The site on the DUF3861 domain-containing protein posed a mixed chemical problem. Its helices and connecting loop set acidic and basic side chains close to nonpolar ones, so an antibody had to cover a greasy surface while compensating charged groups for the water they lost.

The target sequence was: MSYRYRITIEKLGPLQSHRQEEESLQFCADNHDPLLEIVKAIRAKRLLDMDRSASLAIGLKLLGEIVLEKRKDPLFAPLVLPIRNFTQQLKSLEPVSNTTKP

The starting antibody Fv was: VH: EVQLVESGGGLVQPGRSLRLSCTASGFTLSKYNMDWVRQAPGKGLEWVAEIGKNPRTIHTEYAESVKGRFTISRDDSKSIVYLQMNSLRTEDTALYYCTREARDYERRSSLGAMDVWGKGTTVTVSS VL: DIQMTQSPSSVSASVGDRVTITCRASQSVLRFVNWYQQKPGKAPKLLIYKASTLFSGVPSRFSGSGSGTDFTLTISSLQPEDFASYFCQQDLLTPDTFGGGTKVEME

Predicted starting complex, target first:
């Protein structure tokens, strides 16, 4: 079963920037995994802060979907195993309870 | 009508060479990844080789049992796929099928699944 | 290499029976399993790809399921034309390995 997502990137601006009318991008992505649940699972591992965990989860799943679609193309094929192996290692990490941090 | 027709099989002695040809019709060969699959008498299917559709980057893959001995190639202008088989062994005896990998039109990607098969050409390697 | 182990190697069945064939991968192939039908003296035909997607023109009595390492092909009500051999194949990683086949024959 595939899930459909709308992904929006809005530029919040650097320290100094002139405001520009074309500062957001939207696109749709299909993924075989429930991305929002995956974000929650990776955040619970506390490997990274909340925003970086979301970035890792979304980046990994979006890239991984394309790599699998293009697995017969020599540009993408070499990424099939490394991404699978990284994903398996990441999933194997135990969630961290909130009582362990000062 | 989409068709694949293999030719070039025959009886050869071990250590000799053969070249198989696969003529494609009814579709644009250059848009598809192509494979060779063989079937020994009374046995199952064995994947042999794959050649990618990208004209700028030659992409070929081989079963370990044929690496260094077999070479897959394509001539998209003639709509032909070849399998050059050198140093043939008795265990290479099989019916050899040419196959086409299915495509996902929208994503312009190969699915890996083989949606068109030829009738095959028989290769017999015997003393 | 990823081995694909198919079972049973043969099954005797009657028209109207539900037939289930299984395929096990030696390591995860995610959803990347295809199923083929081969009648004697003929080339294989694609039935299912991506574990569960029915190929165009294939009757709806055929269905596939599974992900990871365990996959099944089911024929919900066997027809006379379904007596054939069936093969699974993984296409996640080269070499694109086939299972050993299952012969479905008339009881």
């Amino acid at each position: 079963m595939s899930y459909r997502y709308r992904i929006t990137i809005e530029k919040l601006g650097p320290l100094q920037s002139h405001r520009q009318e074309e500062e957001s991008l939207q696109f749709c992505a299909d993924n075989h995994d429930p991305l929002l649940e995956i974000v929650k699972a990776i955040r619970a591992k506390r490997l990274l802060d909340m925003d970086r965990s979301a970035s890792l989860a979304i980046g990994l799943k979006l890239l991984g979907e394309i790599v699998l679609e293009k697995r017969k193309d020599p540009l993408f094929a070499p990424l099939v195993l490394p991404i699978r192996n990284f994903t398996q290692q990441l999933k194997s990490l135990e969630p961290v309870s909130n009582t362990t941090k000062p | 009508e989409v068709q694949l027709v293999e030719s070039g099989g025959g009886l050869v002695q071990p250590g000799r060479s053969l070249r198989l040809s696969c003529t494609a019709s009814g579709f644009t060969l250059s848009k598809y990844n192509m494979d060779w699959v063989r079937q020994a008498p009374g046995k199952g299917l064995e994947w042999v080789a794959e050649i990618g559709k990208n004209p700028r980057t030659i992409h070929t893959e081989y079963a370990e049992s044929v690496k260094g001995r077999f070479t897959i190639s394509r001539d998209d202008s003639k709509s032909i796929v070849y399998l050059q088989m050198n140093s043939l062994r008795t265990e290479d005896t099989a019916l050899y099928y040419c196959t086409r990998e299915a495509r996902d039109y929208e994503r312009r990607s190969s699915l890996g699944a083989m949606d068109v098969w030829g009738k095959g050409t028989t290769v017999t390697v015997s003393s | 290499d990823i081995q694909m182990t198919q079972s049973p190697s043969s099954v005797s069945a009657s028209v109207g029976d539900r037939v289930t064939i299984t395929c096990r991968a030696s390591q995860s192939v995610l959803r990347f399993v295809n199923w083929y039908q081969q009648k004697p003296g003929k080339a294989p035909k694609l039935l299912i790809y991506k574990a569960s997607t029915l190929f165009s023109g294939v009757p709806s009595r055929f269905s596939g399921s599974g992900s990871g390492t365990d996959f099944t092909l089911t024929i919900s009500s066997l027809q006379p034309e379904d007596f054939a051999s069936y093969f699974c194949q993984q296409d996640l990683l080269t070499p694109d390995t086939f299972g050993g086949g299952t012969k479905v024959e008339m009881e």

All structures and binding outcomes here came from prediction, and none was measured. HC and LC denote the antibody's heavy and light chains, each numbered sequentially rather than by an antibody scheme, and residues without a chain label belong to the target. Each trial modified the incumbent, the best design so far, and was compared with it.

## Trial 1: LC 32

The substitution F to S at LC position 32 was predicted to bind worse than the start and was dropped. This CDR-L1 phenylalanine had rested against target L68 and R71, and with serine no reliable complex emerged. A small hydroxyl group probably could not replace a ring covering both a leucine and an arginine.

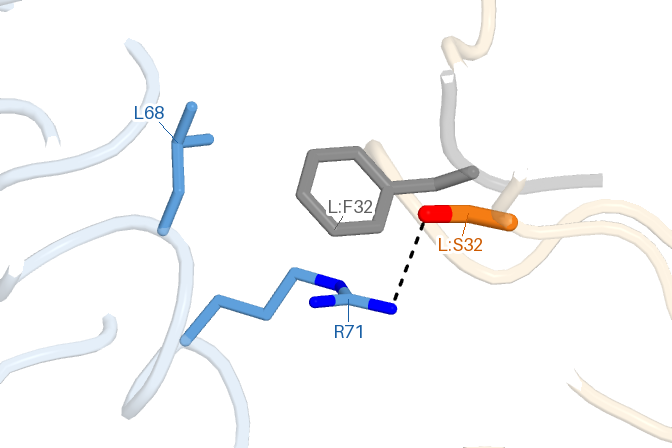
F to S at LC position 32 is shown with the old side chain gray, the new one orange, and target L68 and R71 blue. The close-ups each come from a single predicted structure, whose polar contacts are dashed; some don't hold up in repeat predictions, and the text doesn't count them.

## Trial 2: HC 109

Changing S to G at HC position 109 also worsened predicted binding, so serine stayed. In CDR-H3 it had hydrogen-bonded to the backbone of target E69, whereas the glycine variant could not be placed with confidence. Glycine lacks the hydroxyl and loosens a loop, and either effect could have mattered.

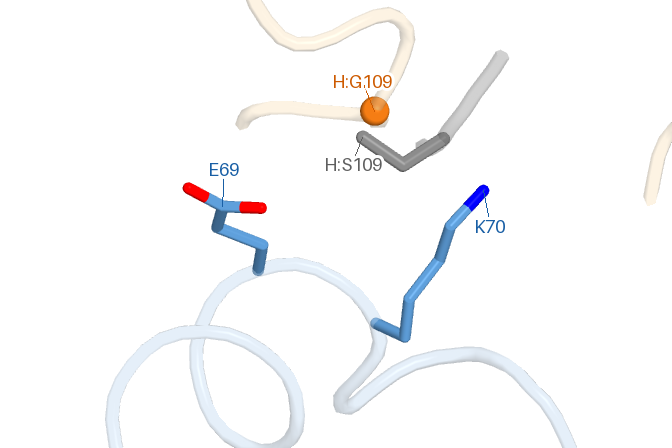
S to G at HC position 109 appears beside target E69 and K70.

## Trial 3: LC 27 and 93

With Q to W at LC position 27 and L to V at LC position 93, the design was predicted to bind better and became the incumbent. In CDR-L1, glutamine's hydrogen bond to target R84 gave way to a glancing contact from tryptophan. In CDR-L3, valine lay against target V80 and L81, as leucine had. The shorter side chain may have fitted this nonpolar patch more neatly, but the contacts showed no clear gain, and this trial could not divide the credit.

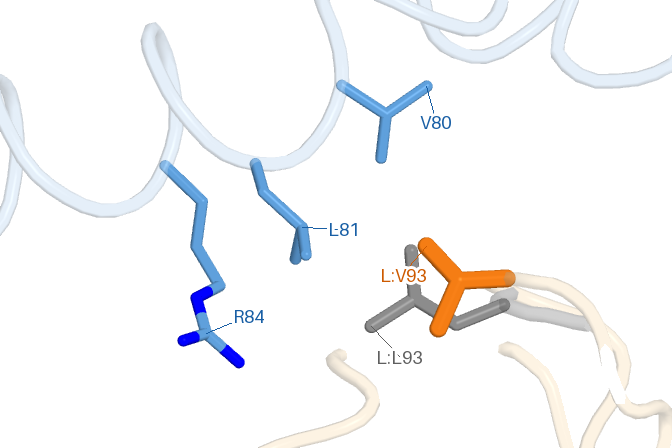
L to V at LC position 93 is drawn with target V80, L81 and R84.

## Trial 4: HC 56 and LC 28

Pairing R to F at HC position 56 with S to N at LC position 28 left predicted binding about the same, and neither was kept. The CDR-H2 arginine had only grazed target D73, and phenylalanine found no lasting partner. LC position 28 still bonded to target R84 through its backbone, which either residue could supply. New contacts from HC N54 to D73 and from HC H59 to the K72 backbone came with a loss of packing between LC V93 and V80.

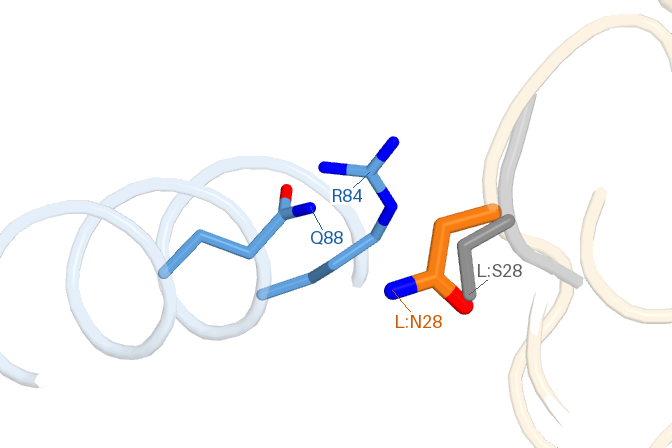
S to N at LC position 28 is shown near target R84 and Q88.

## Trial 5: HC 112

The variant carrying G to K at HC position 112 was predicted to bind far worse and was discarded. This CDR-H3 glycine had just brushed target K72, and lysine left no dependable binding arrangement. A long cation plausibly crowded the loop or repelled the target's lysine.

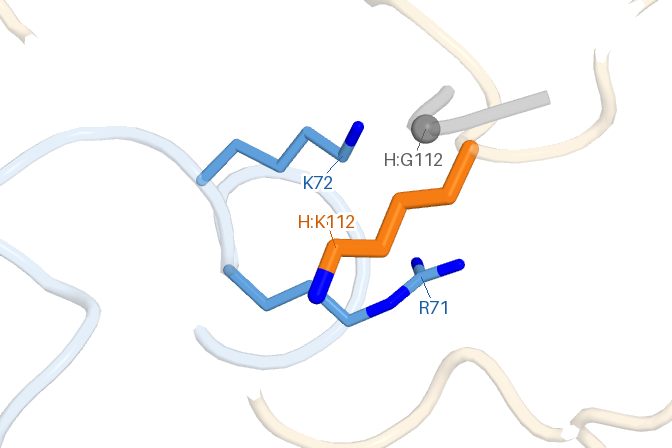
G to K at HC position 112 appears with target R71 and K72.

## Trial 6: HC 32

Predicted binding hardly moved with Y to H at HC position 32, and the incumbent stood. Neither ring at this CDR-H1 position touched the target consistently, which probably explained the tolerance.

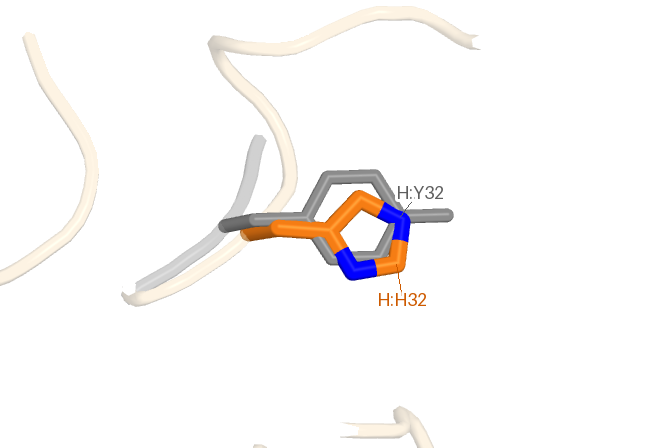
Y to H at HC position 32 is shown with no target residue near enough to draw.

## Trial 7: HC 56

The substitution R to V at HC position 56 made little difference to predicted binding and was not retained. Arginine's faint contact with target D73 disappeared. As in trial 4, the charge seemed dispensable: merely lying near an acid does not make a useful salt bridge.

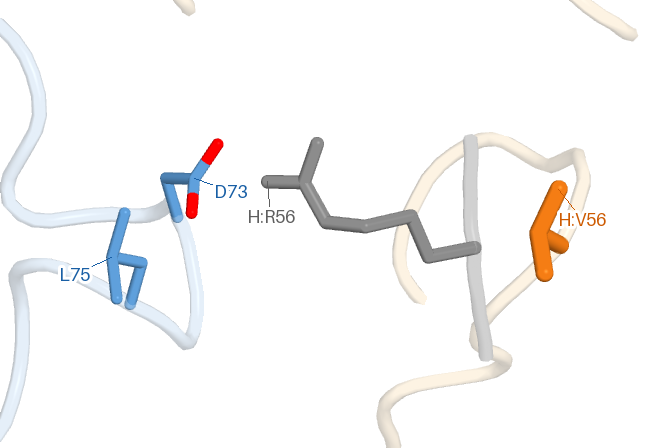
R to V at HC position 56 is drawn beside target D73 and L75.

## Trial 8: HC 109 and LC 31

Together, S to R at HC position 109 and R to G at LC position 31 made predicted binding far worse, and both were dropped. The serine had bonded to the target's E69 backbone and leaned on K70. The CDR-L1 arginine had packed against and hydrogen-bonded to target H32 while forming a salt bridge with E65. No credible complex remained, so crowding at one position could not be distinguished from lost contacts at the other.

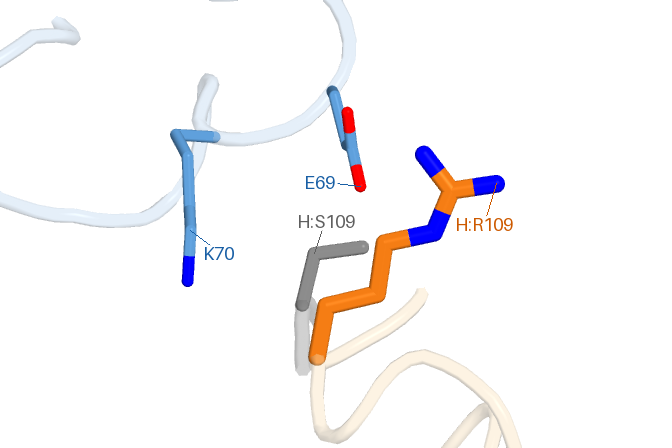
S to R at HC position 109 appears with target E69 and K70.

## Trial 9: HC 110

After S to Y at HC position 110, the design was predicted to bind worse and was set aside. Tyrosine preserved this CDR-H3 position's packing against target K72 and added backbone hydrogen bonds to E69 and R71, while HC N54, HC H59 and LC L30 also gained contacts. However, HC E50 lost its salt bridge to K72, HC S109 its bond to E69, and HC R107 its packing against E69. The bulky ring apparently traded valuable interactions for lesser ones.

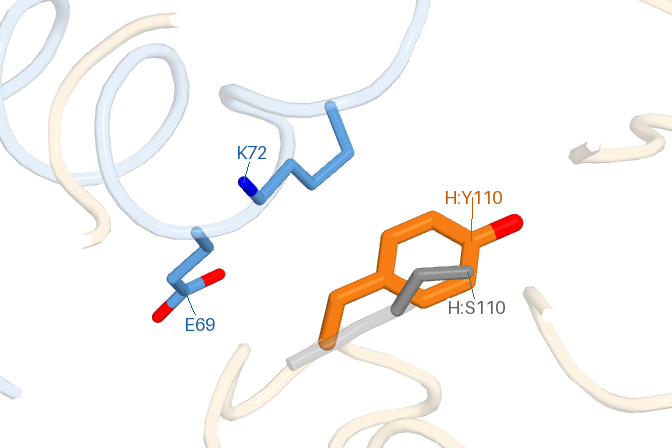
S to Y at HC position 110 is shown beside target E69 and K72.

## Trial 10: HC 107

Predicted binding was worse with R to G at HC position 107, so arginine remained. From CDR-H3 it had formed salt bridges with target D30 and E69 and lain against the latter. Glycine made no persistent contact, and the bridge from LC R31 to E65 also vanished. Arginine's broad, positively charged end seemed well suited to this pair of acids.

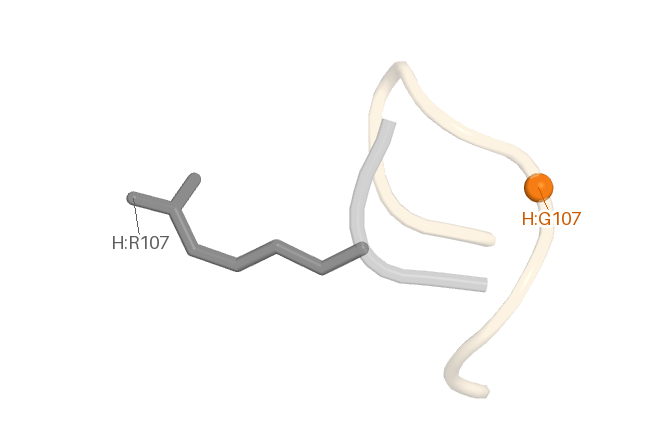
R to G at HC position 107 is shown with the old binder laid onto the new pose and no target residue close enough to draw.

## Trial 11: HC 54

The design with N to T at HC position 54 was predicted to bind better and took over as incumbent. The CDR-H2 asparagine had lacked a stable partner, whereas threonine settled against target D73. HC H59 gained a hydrogen bond to the K72 backbone and LC L30 met R84, although LC R31 lost its bridge to E65. Threonine's branched side chain may have steadied this edge of the interface, though similar contacts had brought no net gain in trial 4.

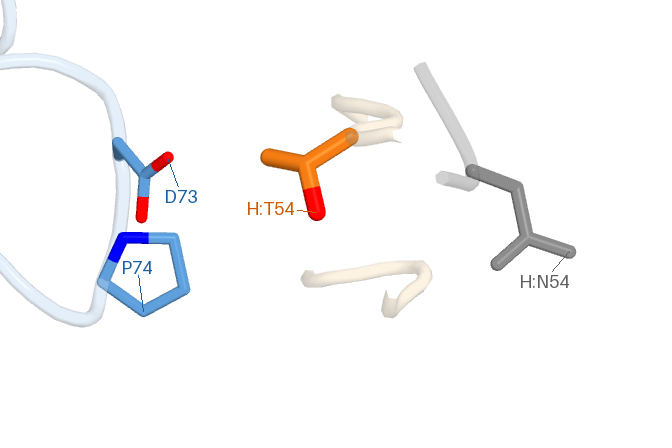
N to T at HC position 54 appears near target D73 and P74, with the old binder laid onto the new pose.

## Trial 12: HC 111

Changing L to E at HC position 111 gave worse predicted binding, and the incumbent held. The backbone hydrogen bond to target R71 survived, but nearby in CDR-H3, HC R108 lost its bond to K70 and HC S109 its hold on E69 and K70. The new charge may have shifted the loop, perhaps through repulsion from E69.

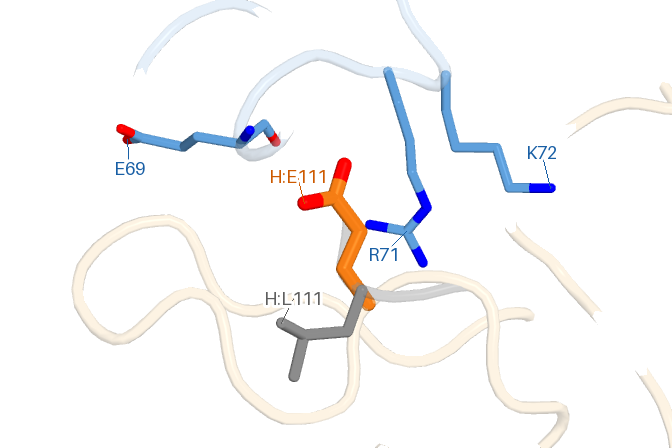
L to E at HC position 111 is drawn with target E69, R71 and K72.

## Trial 13: HC 108 and 111

A variant combining R to Y at HC position 108 and L to I at HC position 111 was predicted to bind about as well as the incumbent, which stayed. The positions kept their hydrogen bonds to target K70 and R71, respectively. Both bonds used the antibody's backbone, so the side chains could presumably vary provided the loop kept its shape.

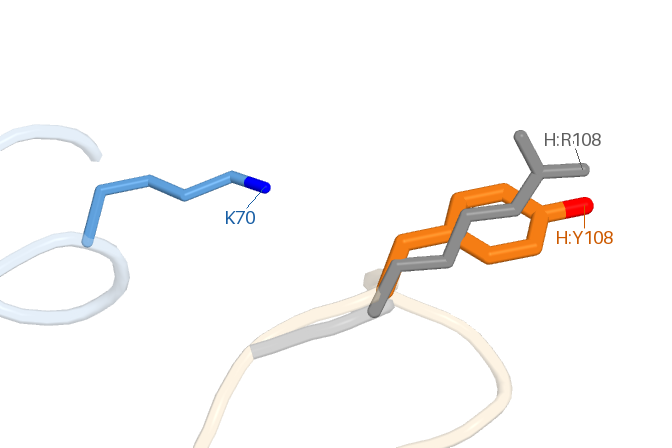
R to Y at HC position 108 is shown next to target K70.

## Trial 14: HC 50

With E to F at HC position 50, predicted binding worsened, and glutamate was retained. Its salt bridge from CDR-H2 to target K72 became simple packing. HC R56 gained contacts with D73 and P74, including a salt bridge to the former, but HC T54 lost its packing, and HC H59 and HC S109 lost their bonds to the target backbone. A neutral ring seemed a poor replacement for the lysine's countercharge.

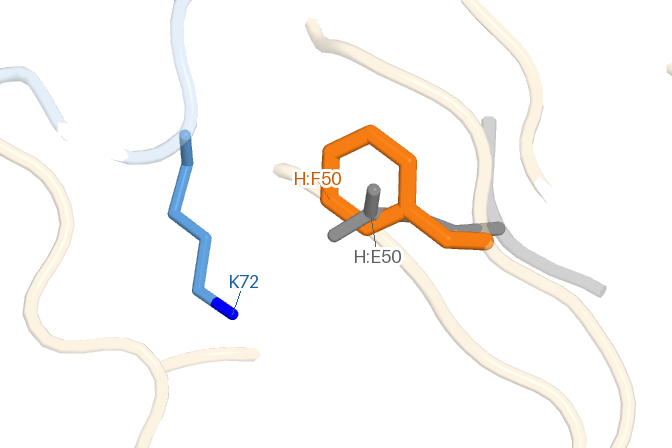
E to F at HC position 50 appears beside target K72.

## Trial 15: HC 109 and LC 28

The combination of S to Y at HC position 109 and S to T at LC position 28 was predicted to bind far worse and was discarded. Both exchanged hydrogen bonds for packing, tyrosine against target E69 and threonine against R84 and Q88. HC R108 also lost its bond to K70, and HC S110 its contact with K72. Disruption of CDR-H3 would fit the earlier results at position 109, but threonine could have shared the blame.

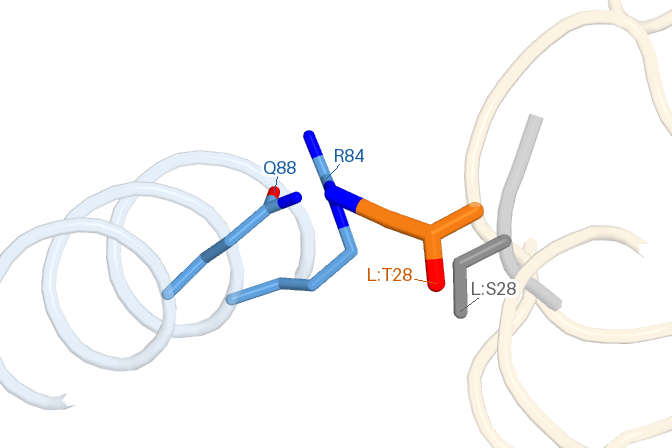
S to T at LC position 28 is drawn with target R84 and Q88.

## Trial 16: HC 107 and LC 92

Introducing R to K at HC position 107 and L to D at LC position 92 left predicted binding far worse, so neither was carried forward. The arginine had bridged target D30 and E69, and the CDR-L3 leucine had covered V80. The variant had no trustworthy placement. Lysine may have spanned the acids poorly, or aspartate may have been costly to bury against valine.

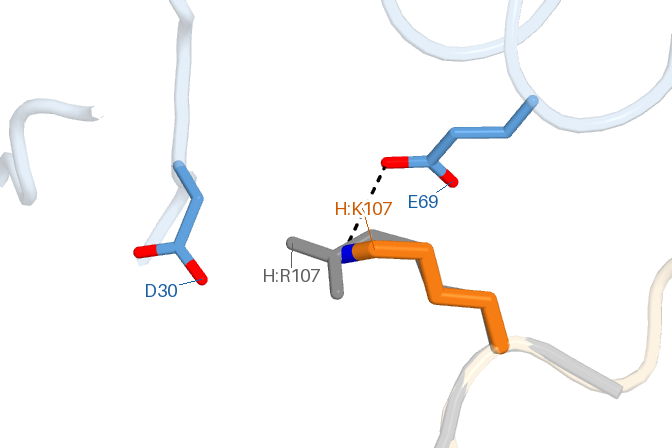
R to K at HC position 107 is shown with target D30 and E69.

## Trial 17: LC 27

The reversion W to Q at LC position 27 was predicted to bind better and gave a new incumbent. Where tryptophan had scarcely reached target R84, glutamine restored the hydrogen bond, and HC R107 gained a backbone bond to K70. An amide able to accept a hydrogen bond probably suited arginine better. This suggested that the gain in trial 3 had come from LC V93.

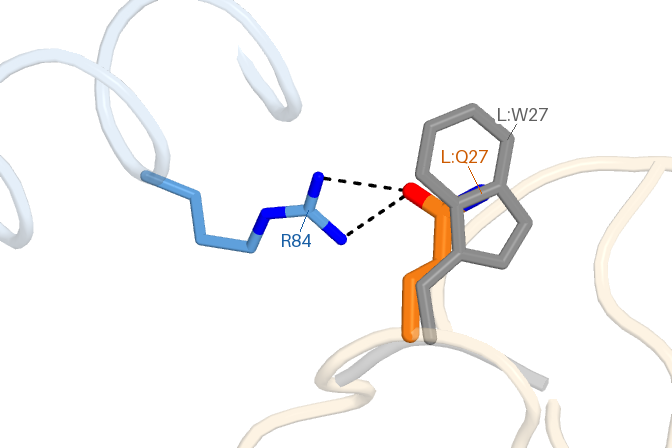
W to Q at LC position 27 appears next to target R84.

## Trial 18: LC 32 and 93

With F to Y at LC position 32 and V to Y at LC position 93, the antibody was predicted to bind far worse, and both substitutions were rejected. Phenylalanine had contacted target L68 and R71, and valine V80 and L81, but the variant yielded no convincing complex. A buried hydroxyl at the first position or excess bulk at the second could have been responsible.

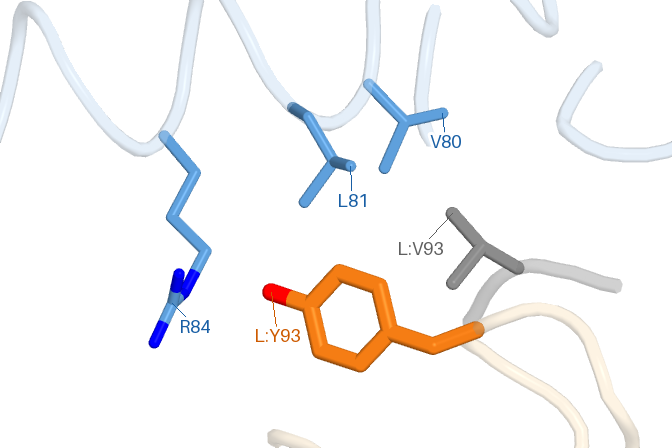
V to Y at LC position 93 is drawn beside target V80, L81 and R84.

## The resulting design

The best design overall was the incumbent from trial 17: VH: EVQLVESGGGLVQPGRSLRLSCTASGFTLSKYNMDWVRQAPGKGLEWVAEIGKTPRTIHTEYAESVKGRFTISRDDSKSIVYLQMNSLRTEDTALYYCTREARDYERRSSLGAMDVWGKGTTVTVSS VL: DIQMTQSPSSVSASVGDRVTITCRASQSVLRFVNWYQQKPGKAPKLLIYKASTLFSGVPSRFSGSGSGTDFTLTISSLQPEDFASYFCQQDLVTPDTFGGGTKVEME

It differed from the start by N to T at HC position 54 and L to V at LC position 93. It was predicted to bind far better than the start, with moderate confidence in the modelled interface.

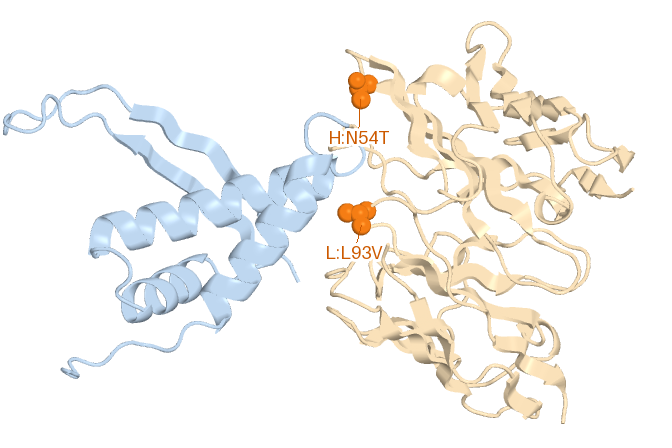
The whole final complex is shown with the target pale blue, the binder pale orange, and side chains that differ from the start as orange spheres.

The predictions favored matched charges: arginine at HC 107 for target D30 and E69, and glutamate at HC 50 for K72. LC D91, LC D96 and LC R31 paired with R71, K72 and E65, respectively, though none was tested alone. Compact polar residues were preferred nearby, with serine at HC 109 bonding to the E69 backbone and threonine at HC 54 meeting D73, while glutamine at LC 27 suited R84. The nonpolar surface was best served by phenylalanine at LC 32 against L68, leucine at LC 92 against V80, and valine at LC 93 against V80 and L81, although the last two were varied only alongside other positions.

HC positions 32, 56 and 108 tolerated the substitutions tried. The predictions disfavored added bulk at HC 109, 110 and 112, new charges at HC 111 and 112, polar groups against the nonpolar surface, and removal of the charged partners of D30, E69 and K72.